Designing a Minibinder for a Trichoderma Ecp2 Protein

The target is an Ecp2 effector domain-containing protein from Trichoderma, possibly a single domain of it. The site combines several strands with nearby loops, and an 84-residue helical binder faces it with its second and third helices.

Target sequence: MRSSVYAAAFFSLVTLGFAAECHPKVDPIPTFSLSDGRNLQNDVHGNQFQPPLEFPLTIDPAHTASFSVGSAIACIENAYSYESTRIGQTDLANAIQNIMDECDNGDGTTKGGKVDIIGDNGLPLEVLIQDRSLGCEN

Starting binder: MPLREFYAELLAAKNEPGRSPWQRRRARRRYIRIGMRIVLEYYPEDDPRARELLRLFDRYKLSPEDDDATEAEIERAIRELLAQ

In silico complex, binder last:
């Protein structure tokens, strides 16, 4: 990472809306394959699922949508009680990319993490990537 | 699951030791989500006690980890719904 006045300001602005929070390394949760997380990112970007996902993806109040590739699961949660929130394909792929970039252990593994993204109605959705064995209700 | 069973589980989970701050935040979100789904499924949209509980759930999700006041309001609101 090269630091300069412009680069530092750019990083600050970019991370405010999509700053990923990684699972703490000290927590006793399983690691999973970084390549599976990248495949998940790519499958969202190209909508390679069978059947294809329908975008914008609608998440009802108090519900979570999920999908997985290999050892990786993505969980998209609407934690609010009063309206459905929708997320576009590009925004979701970018959120997953941010998590995979930030939460890389450097050895081909990751514990994953989460990022909030703003849905079409101005409410946040939580995008969580973690080992598939954890599901989305942890 | 009915609100009564949820309340019993909520009380049992409050005393779980040894969780990290991350784990406690995840647990809080999980319980709020379950509670919201129960209220939305089992109570009319215009029930003022149910609407108050949903409002409290929305607030608590945004609260700092040690928001005992909002927790107490939630527990009271649950008991009022169960008393019907």

All structures and binding outcomes here are computed, not measured. Each candidate carries swaps in the binder and is compared with the parent sequence, the best design so far.

Problem 1. Binder Ser63 lies in a loop, with no steady hold on the target. What does S63L do? Solution. It comes out ahead in the prediction and is carried forward. Leucine makes no steady contact either, so the interface does not explain the gain.

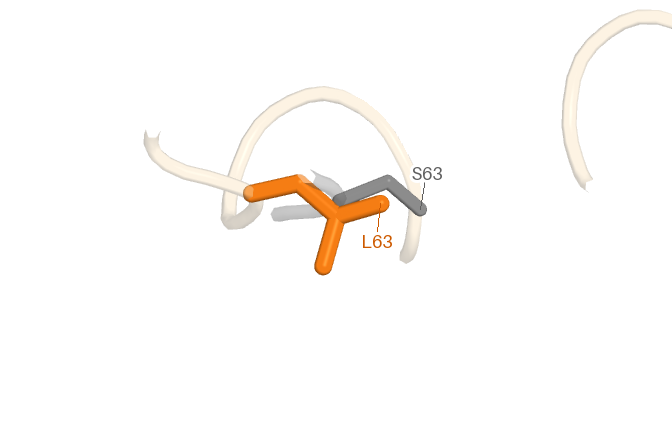
S63L, with no target residue near enough to draw; close-ups show old side chains in gray, new ones in orange and target residues in blue. Each close-up shows one of several predicted models, with close polar atoms joined by dashes; the discussion ignores those that don't recur across predictions.

Problem 2. Binder Met36, on helix 2, rests against target Ala62, Ala79, Tyr80 and Ser81. How does M36I fare? Solution. It ranks worse. Isoleucine keeps only Ala62 and Ser81, so its shorter, branched side chain may cover this patch less well in this parent.

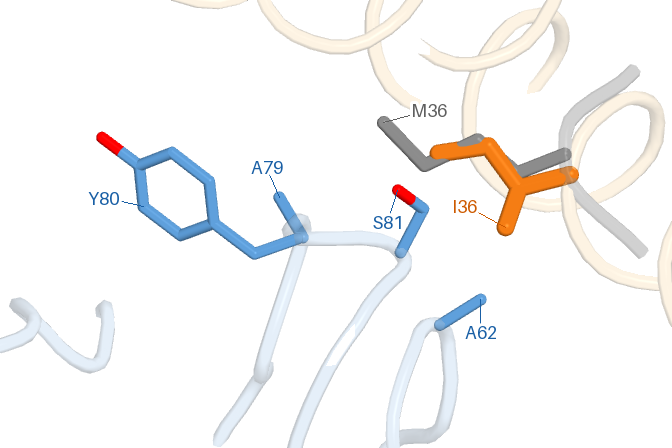
M36I beside target Ala62, Ala79, Tyr80 and Ser81.

Problem 3. Binder Trp22, on helix 2, lies against target residues Glu21 to Pro24 and Lys114, hydrogen bonding to His23. Binder Ile34 has no steady partner, and Leu62, on helix 3, touches target Tyr80. What follows from W22F, I34R and L62A? Solution. The predicted loss is large. Phe22 keeps the packing but cannot make the hydrogen bond, Arg34 grazes target Glu137, and Ala62 loses Tyr80. Binder Arg29 also leaves target Glu77. No single swap can be blamed.

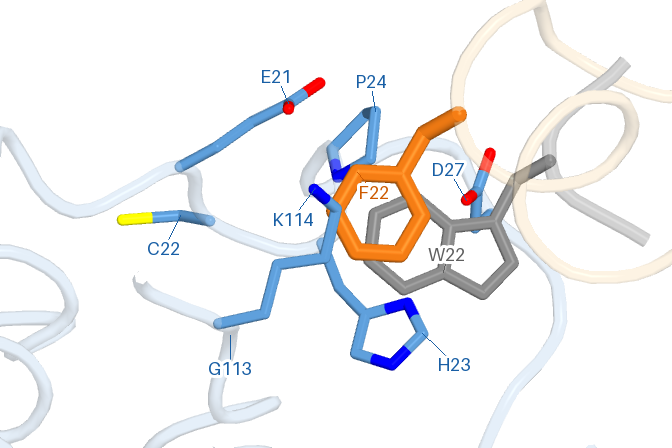
W22F near target Glu21 to Pro24 and Lys114.

Problem 4. Binder Arg30 forms a salt bridge with target Glu137. What if R30K joins W22F and M36I, at the Trp22 and Met36 contacts just described? Solution. The candidate comes out behind in the prediction. Lys30 touches Glu137 and bonds to its backbone, but the salt bridge is gone, as are the bond to target His23 and some packing at binder position 36. Any of these could contribute.

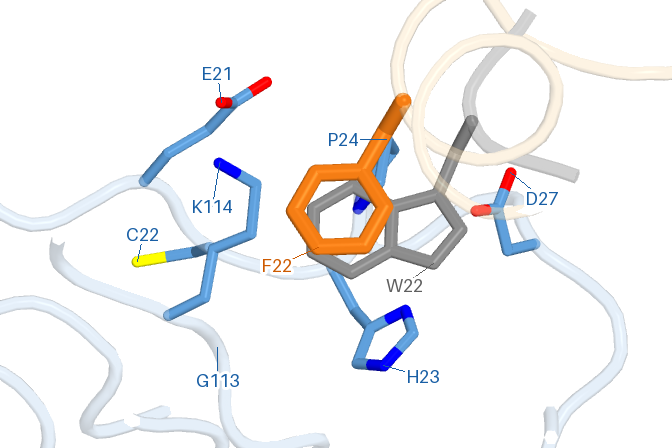
W22F with target Cys22, His23, Pro24 and Lys114.

Problem 5. Binder loop residue Ser20 hydrogen bonds to target Asp27, Leu40 brushes target Pro61 and Ser81, and Leu62 meets Tyr80. How do S20A, L40M and L62M rank? Solution. They rank far worse, with no reliable binding arrangement predicted. Alanine cannot make serine's side-chain bond, a possible cause that is not separated from the other swaps.

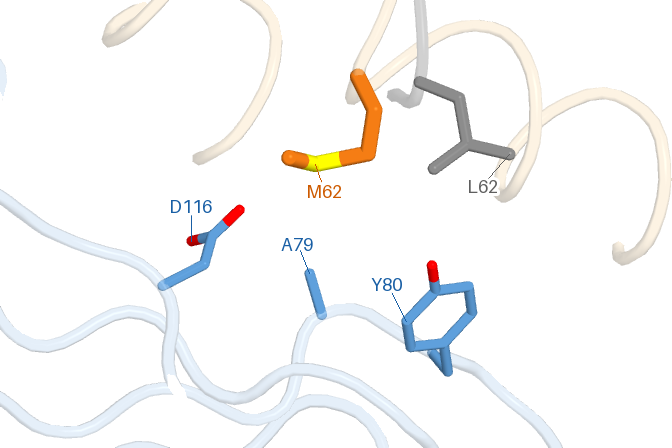
L62M overlaid on the parent's pose, near target Ala79, Tyr80 and Asp116.

Problem 6. Binder Arg29 pairs with target Glu77 and Glu126, Arg33 pairs with Glu77 and Glu137, and Lys61 lies against Ala79 and Tyr80. What do R29N, R33H and K61R do? Solution. A much weaker binder is expected, and its placement is uncertain. Asparagine and histidine are shorter and largely neutral, so they probably cannot satisfy this acidic patch.

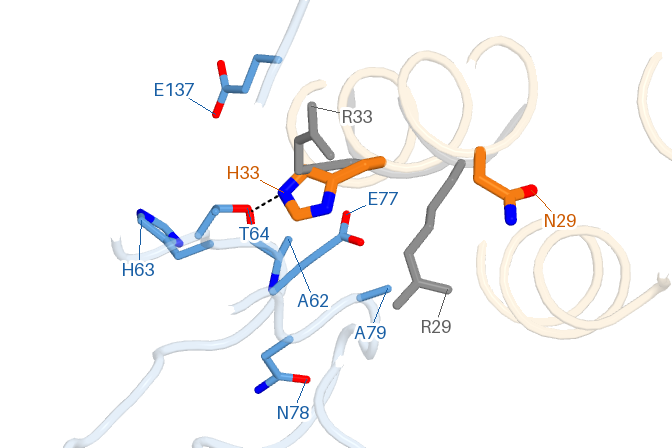
R33H and R29N near target Ala62, Glu77 and Glu137.

Problem 7. Binder Trp22 offers both a broad ring and a hydrogen bond to target His23. What does W22F do alone? Solution. It is a predicted loss. Phenylalanine touches the same residues without the bond, and binder Arg29 shifts toward target Asp116 and the like-charged Lys114. Either change may be costly in this parent.

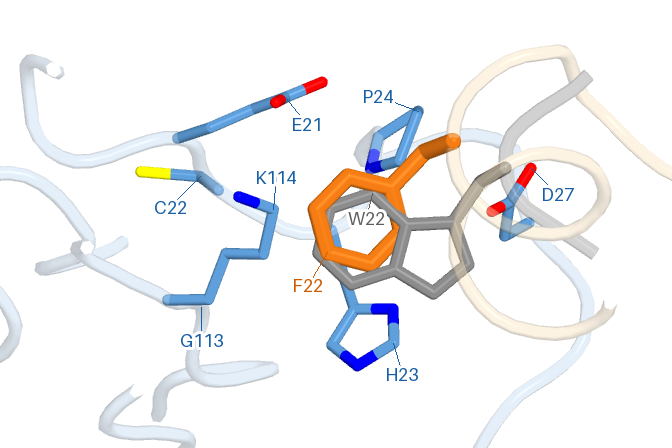
W22F against target Glu21 to Pro24, Gly113 and Lys114.

Problem 8. Binder Lys61, on helix 3, rests on target Ala79 and Tyr80, which Met36 also touches, while Trp22 sits by target His23. What happens with W22F, M36I and K61A together? Solution. The candidate ranks better and becomes the parent sequence. Phe22 adds target Gly113, Ile36 now reaches Tyr80, and binder Ala61 only skims Ala79. Binder Arg26 pairs with target Glu77 as Arg29 lets go. Since W22F and M36I each lose alone, trimming the lysine may let the helices settle differently, though K61A is never tested alone.

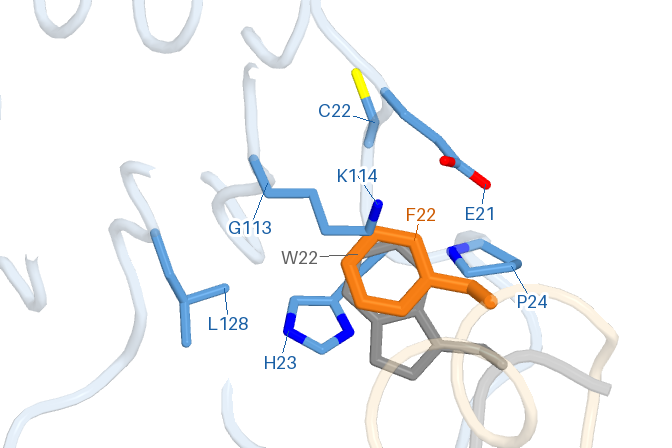
W22F among target Glu21 to Pro24, Gly113, Lys114 and Leu128.

Problem 9. Binder Arg29 now pairs with target Asp116 and Glu126. Binder Asp58 hydrogen bonds to target Ser81 and lies against Tyr80 and Tyr82, while Leu62 touches Tyr80 and Pro124. How do R29N, D58I and L62P fare? Solution. They fall far behind in the prediction, which finds no dependable pose. Lost salt bridges, lost hydrogen bonds and a helix-disrupting proline are all plausible causes.

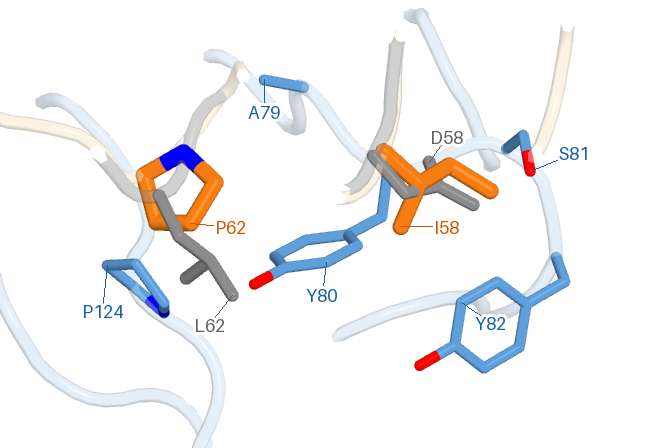
D58I and L62P overlaid on the parent's pose, near target Tyr80 to Tyr82 and Pro124.

Problem 10. Binder Leu40, on helix 2, only brushes target Ser81. What does L40R change? Solution. The ranking is about level, and the parent stays. Arginine reaches target Pro61 and bonds to the Ser81 backbone, but binder Arg30 and Asp58 lose contacts with target Glu137 and Tyr82, perhaps cancelling the benefit.

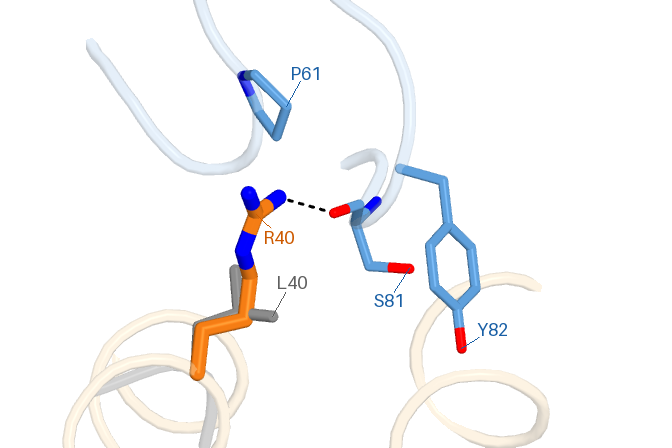
L40R beside target Pro61, Ser81 and Tyr82.

Problem 11. Binder Arg25 pairs with target Glu21 but sits near the positive Lys114. Binder Ala8, on helix 1, has no steady partner, and Leu62 touches target Tyr80 and Pro124. What comes of A8D, R25E and L62N? Solution. The result is a large predicted loss, in a different pose. Glu25 pairs with Lys114 but approaches the negative target Glu126, and neither Asp8 nor Asn62 holds the target. A new salt bridge does not guarantee a gain.

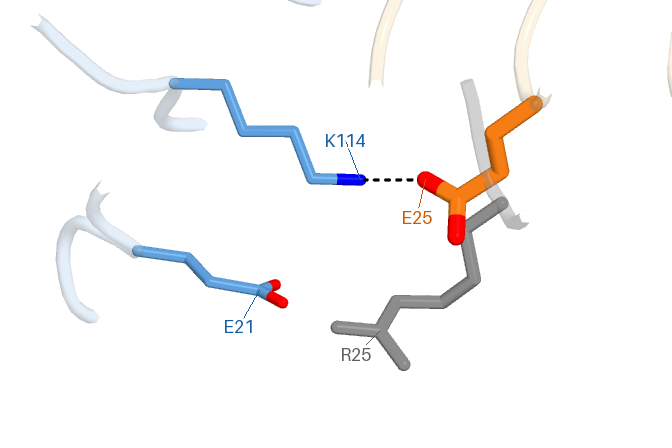
R25E with target Glu21 and Lys114.

Problem 12. Binder Ser20 bonds to target Asp27, Leu40 skims Ser81, and Asp58 bonds to Ser81. How do S20E, L40M and D58E rank? Solution. They rank far worse. The binder sits differently, and none of the new residues keeps a steady contact. Glu20 may be repelled by Asp27, and Glu58 may be too long for aspartate's bonding geometry.

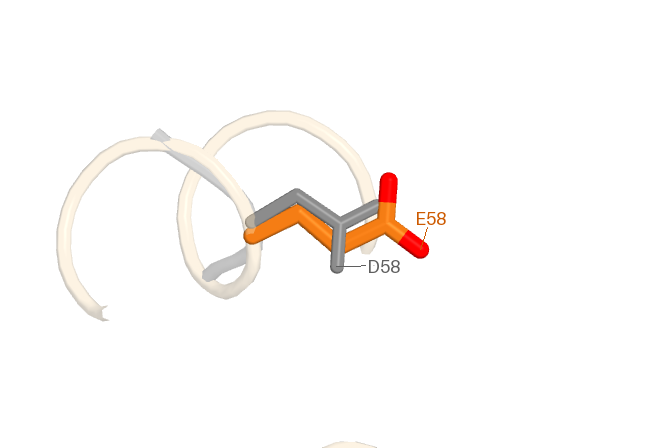
D58E with the two designs superimposed and no target residue near enough to draw.

Problem 13. Binder Arg33 lies against target Ala62, Glu77 and Ala79, forming salt bridges with Glu77 and Glu137. What does R33Y do? Solution. It is expected to be a far weaker binder, with no trustworthy pose. This lone swap shows the position's importance: a rigid, neutral ring probably cannot replace a flexible positive side chain between the glutamates.

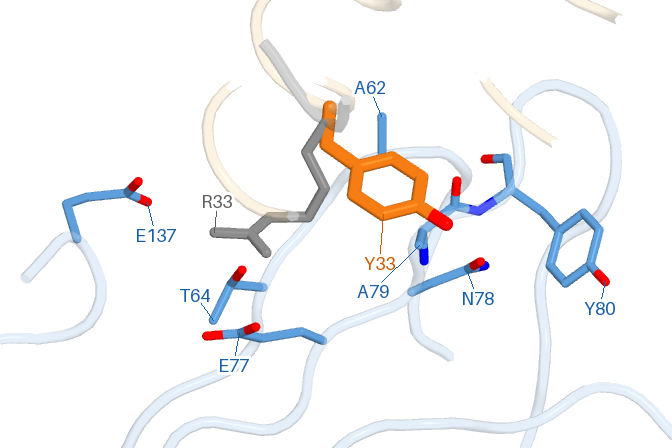
R33Y overlaid on the parent's pose, near target Ala62, Glu77, Ala79 and Glu137.

Problem 14. Binder Arg25 sits by target Glu21 and Lys114, Arg55 has no steady partner, and Leu62 touches target Tyr80 and Pro124. What follows from R25D, R55D and L62A? Solution. This is a predicted gain, and all three swaps are kept. Asp25 pairs with Lys114, although near Glu126. Asp55 has no steady contact, and binder Ala62 grazes Tyr80. Turning repulsion from Lys114 into attraction may help, but Glu25 makes the same pairing in candidate 11, so side-chain length or the accompanying swaps probably matter too.

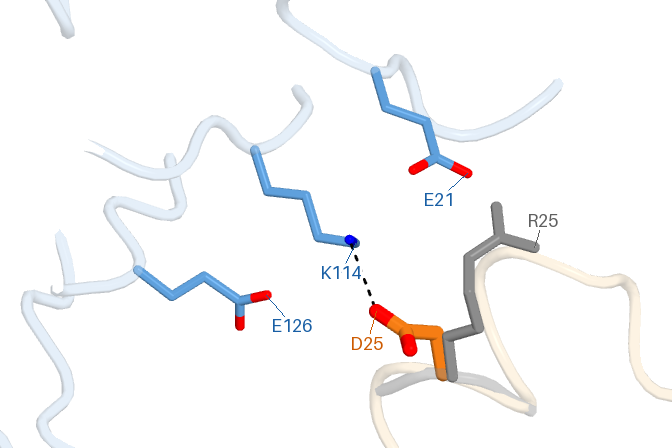
R25D among target Glu21, Lys114 and Glu126.

Problem 15. Binder Arg37 rests on target Ala62 and bonds to His63, Asp58 bonds to Ser81, and Ala61 now fits against Ala79 and Tyr80. How do R37A, D58T and A61V fare? Solution. They come out far behind in the prediction, with no settled placement. Ala37 lacks arginine's reach, Thr58 lacks the carboxylate, and Val61 may crowd the target loop, but these effects cannot be separated.

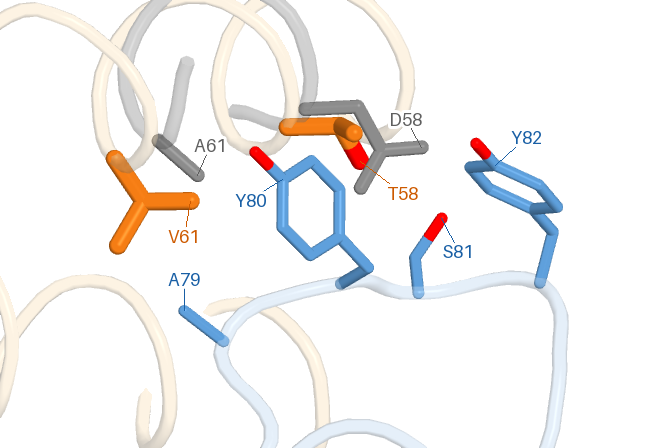
D58T and A61V overlaid on the parent's pose, beside target Ala79 to Tyr82.

Problem 16. Binder Ile34 and Asp68, the latter on helix 4, have no steady partners, and Leu40 skims target Ser81. What do I34R, L40R and D68A do? Solution. A stronger binder is expected, and this becomes the parent sequence. Arg40 again reaches target Pro61 and the Ser81 backbone, while Arg34 and Ala68 make no steady contact. Binder Arg37 and Arg51 gain bonds to target Ala62 and Tyr82. Because L40R alone is neutral in candidate 10, the gain may depend on the combination or on a more positive charge facing an acidic site.

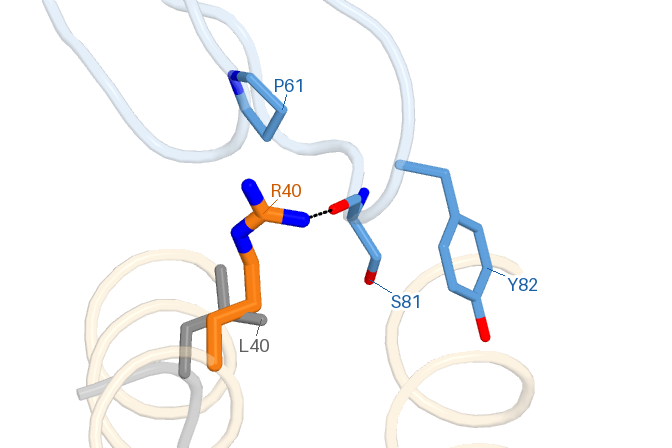
L40R near target Pro61, Ser81 and Tyr82.

Problem 17. Binder Ile32 grazes target Ala79. On helix 3, Arg51 makes a backbone hydrogen bond to target Tyr82, and Leu54 lies against Ser81 and Tyr82, with a backbone bond to Ser81. How do I32V, R51L and L54A rank? Solution. They rank far worse. Val32 still grazes Ala79 and Leu51 adds packing against Tyr82, but Ala54 loses Ser81. Binder Ile36 and Ala61 also lose target Tyr80, suggesting a looser fit around the whole loop.

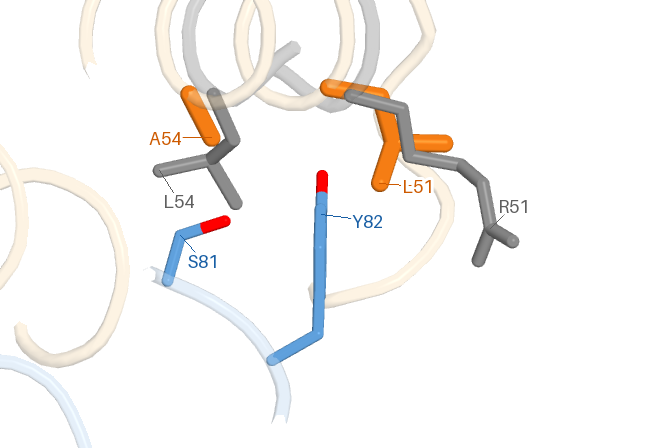
L54A and R51L beside target Ser81 and Tyr82.

Candidate 16 is the best design overall. It ranks far better than the start and has a confidently predicted interface.

Final binder: MPLREFYAELLAAKNEPGRSPFQRDRARRRYIRRGIRIVREYYPEDDPRARELLDLFDRYAALPEDDAATEAEIERAIRELLAQ

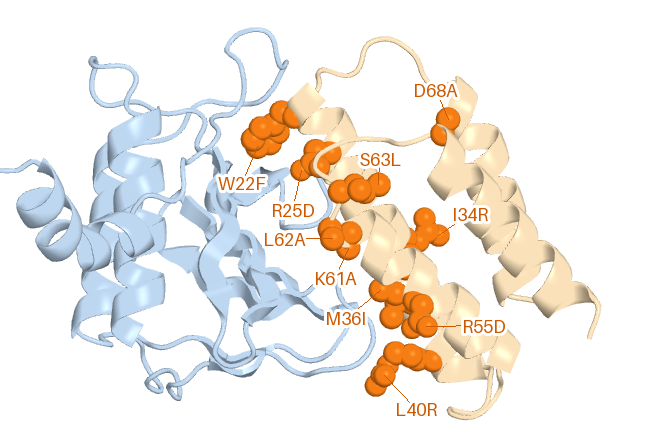
The final complex, with the target pale blue, the binder pale orange and side chains changed from the start as orange spheres.

The predictions favor arginines at binder positions 26, 29, 30 and 33, facing target Glu77, Asp116, Glu126 and Glu137. The evidence is clearest for Arg33. Nearby, an aromatic ring at binder position 22 covers target Glu21 to Pro24, Ser20 bonds to target Asp27, and Asp25 complements target Lys114.

Around the target loop from Ala79 to Tyr82, the favored binder has Asp58 for hydrogen bonds, Ile36 and Leu54 for packing, and a small Ala61. Binder Arg37 and Arg40 reach target backbone at Ala62 and Ser81. Most of these preferences come from combined swaps, and Phe22 and Ile36 come out ahead only together with K61A.

The predictions argue against neutralizing Arg33, and every candidate that replaces Arg29, Ser20, Asp58 or Leu54 also ranks far worse, although other swaps accompany each.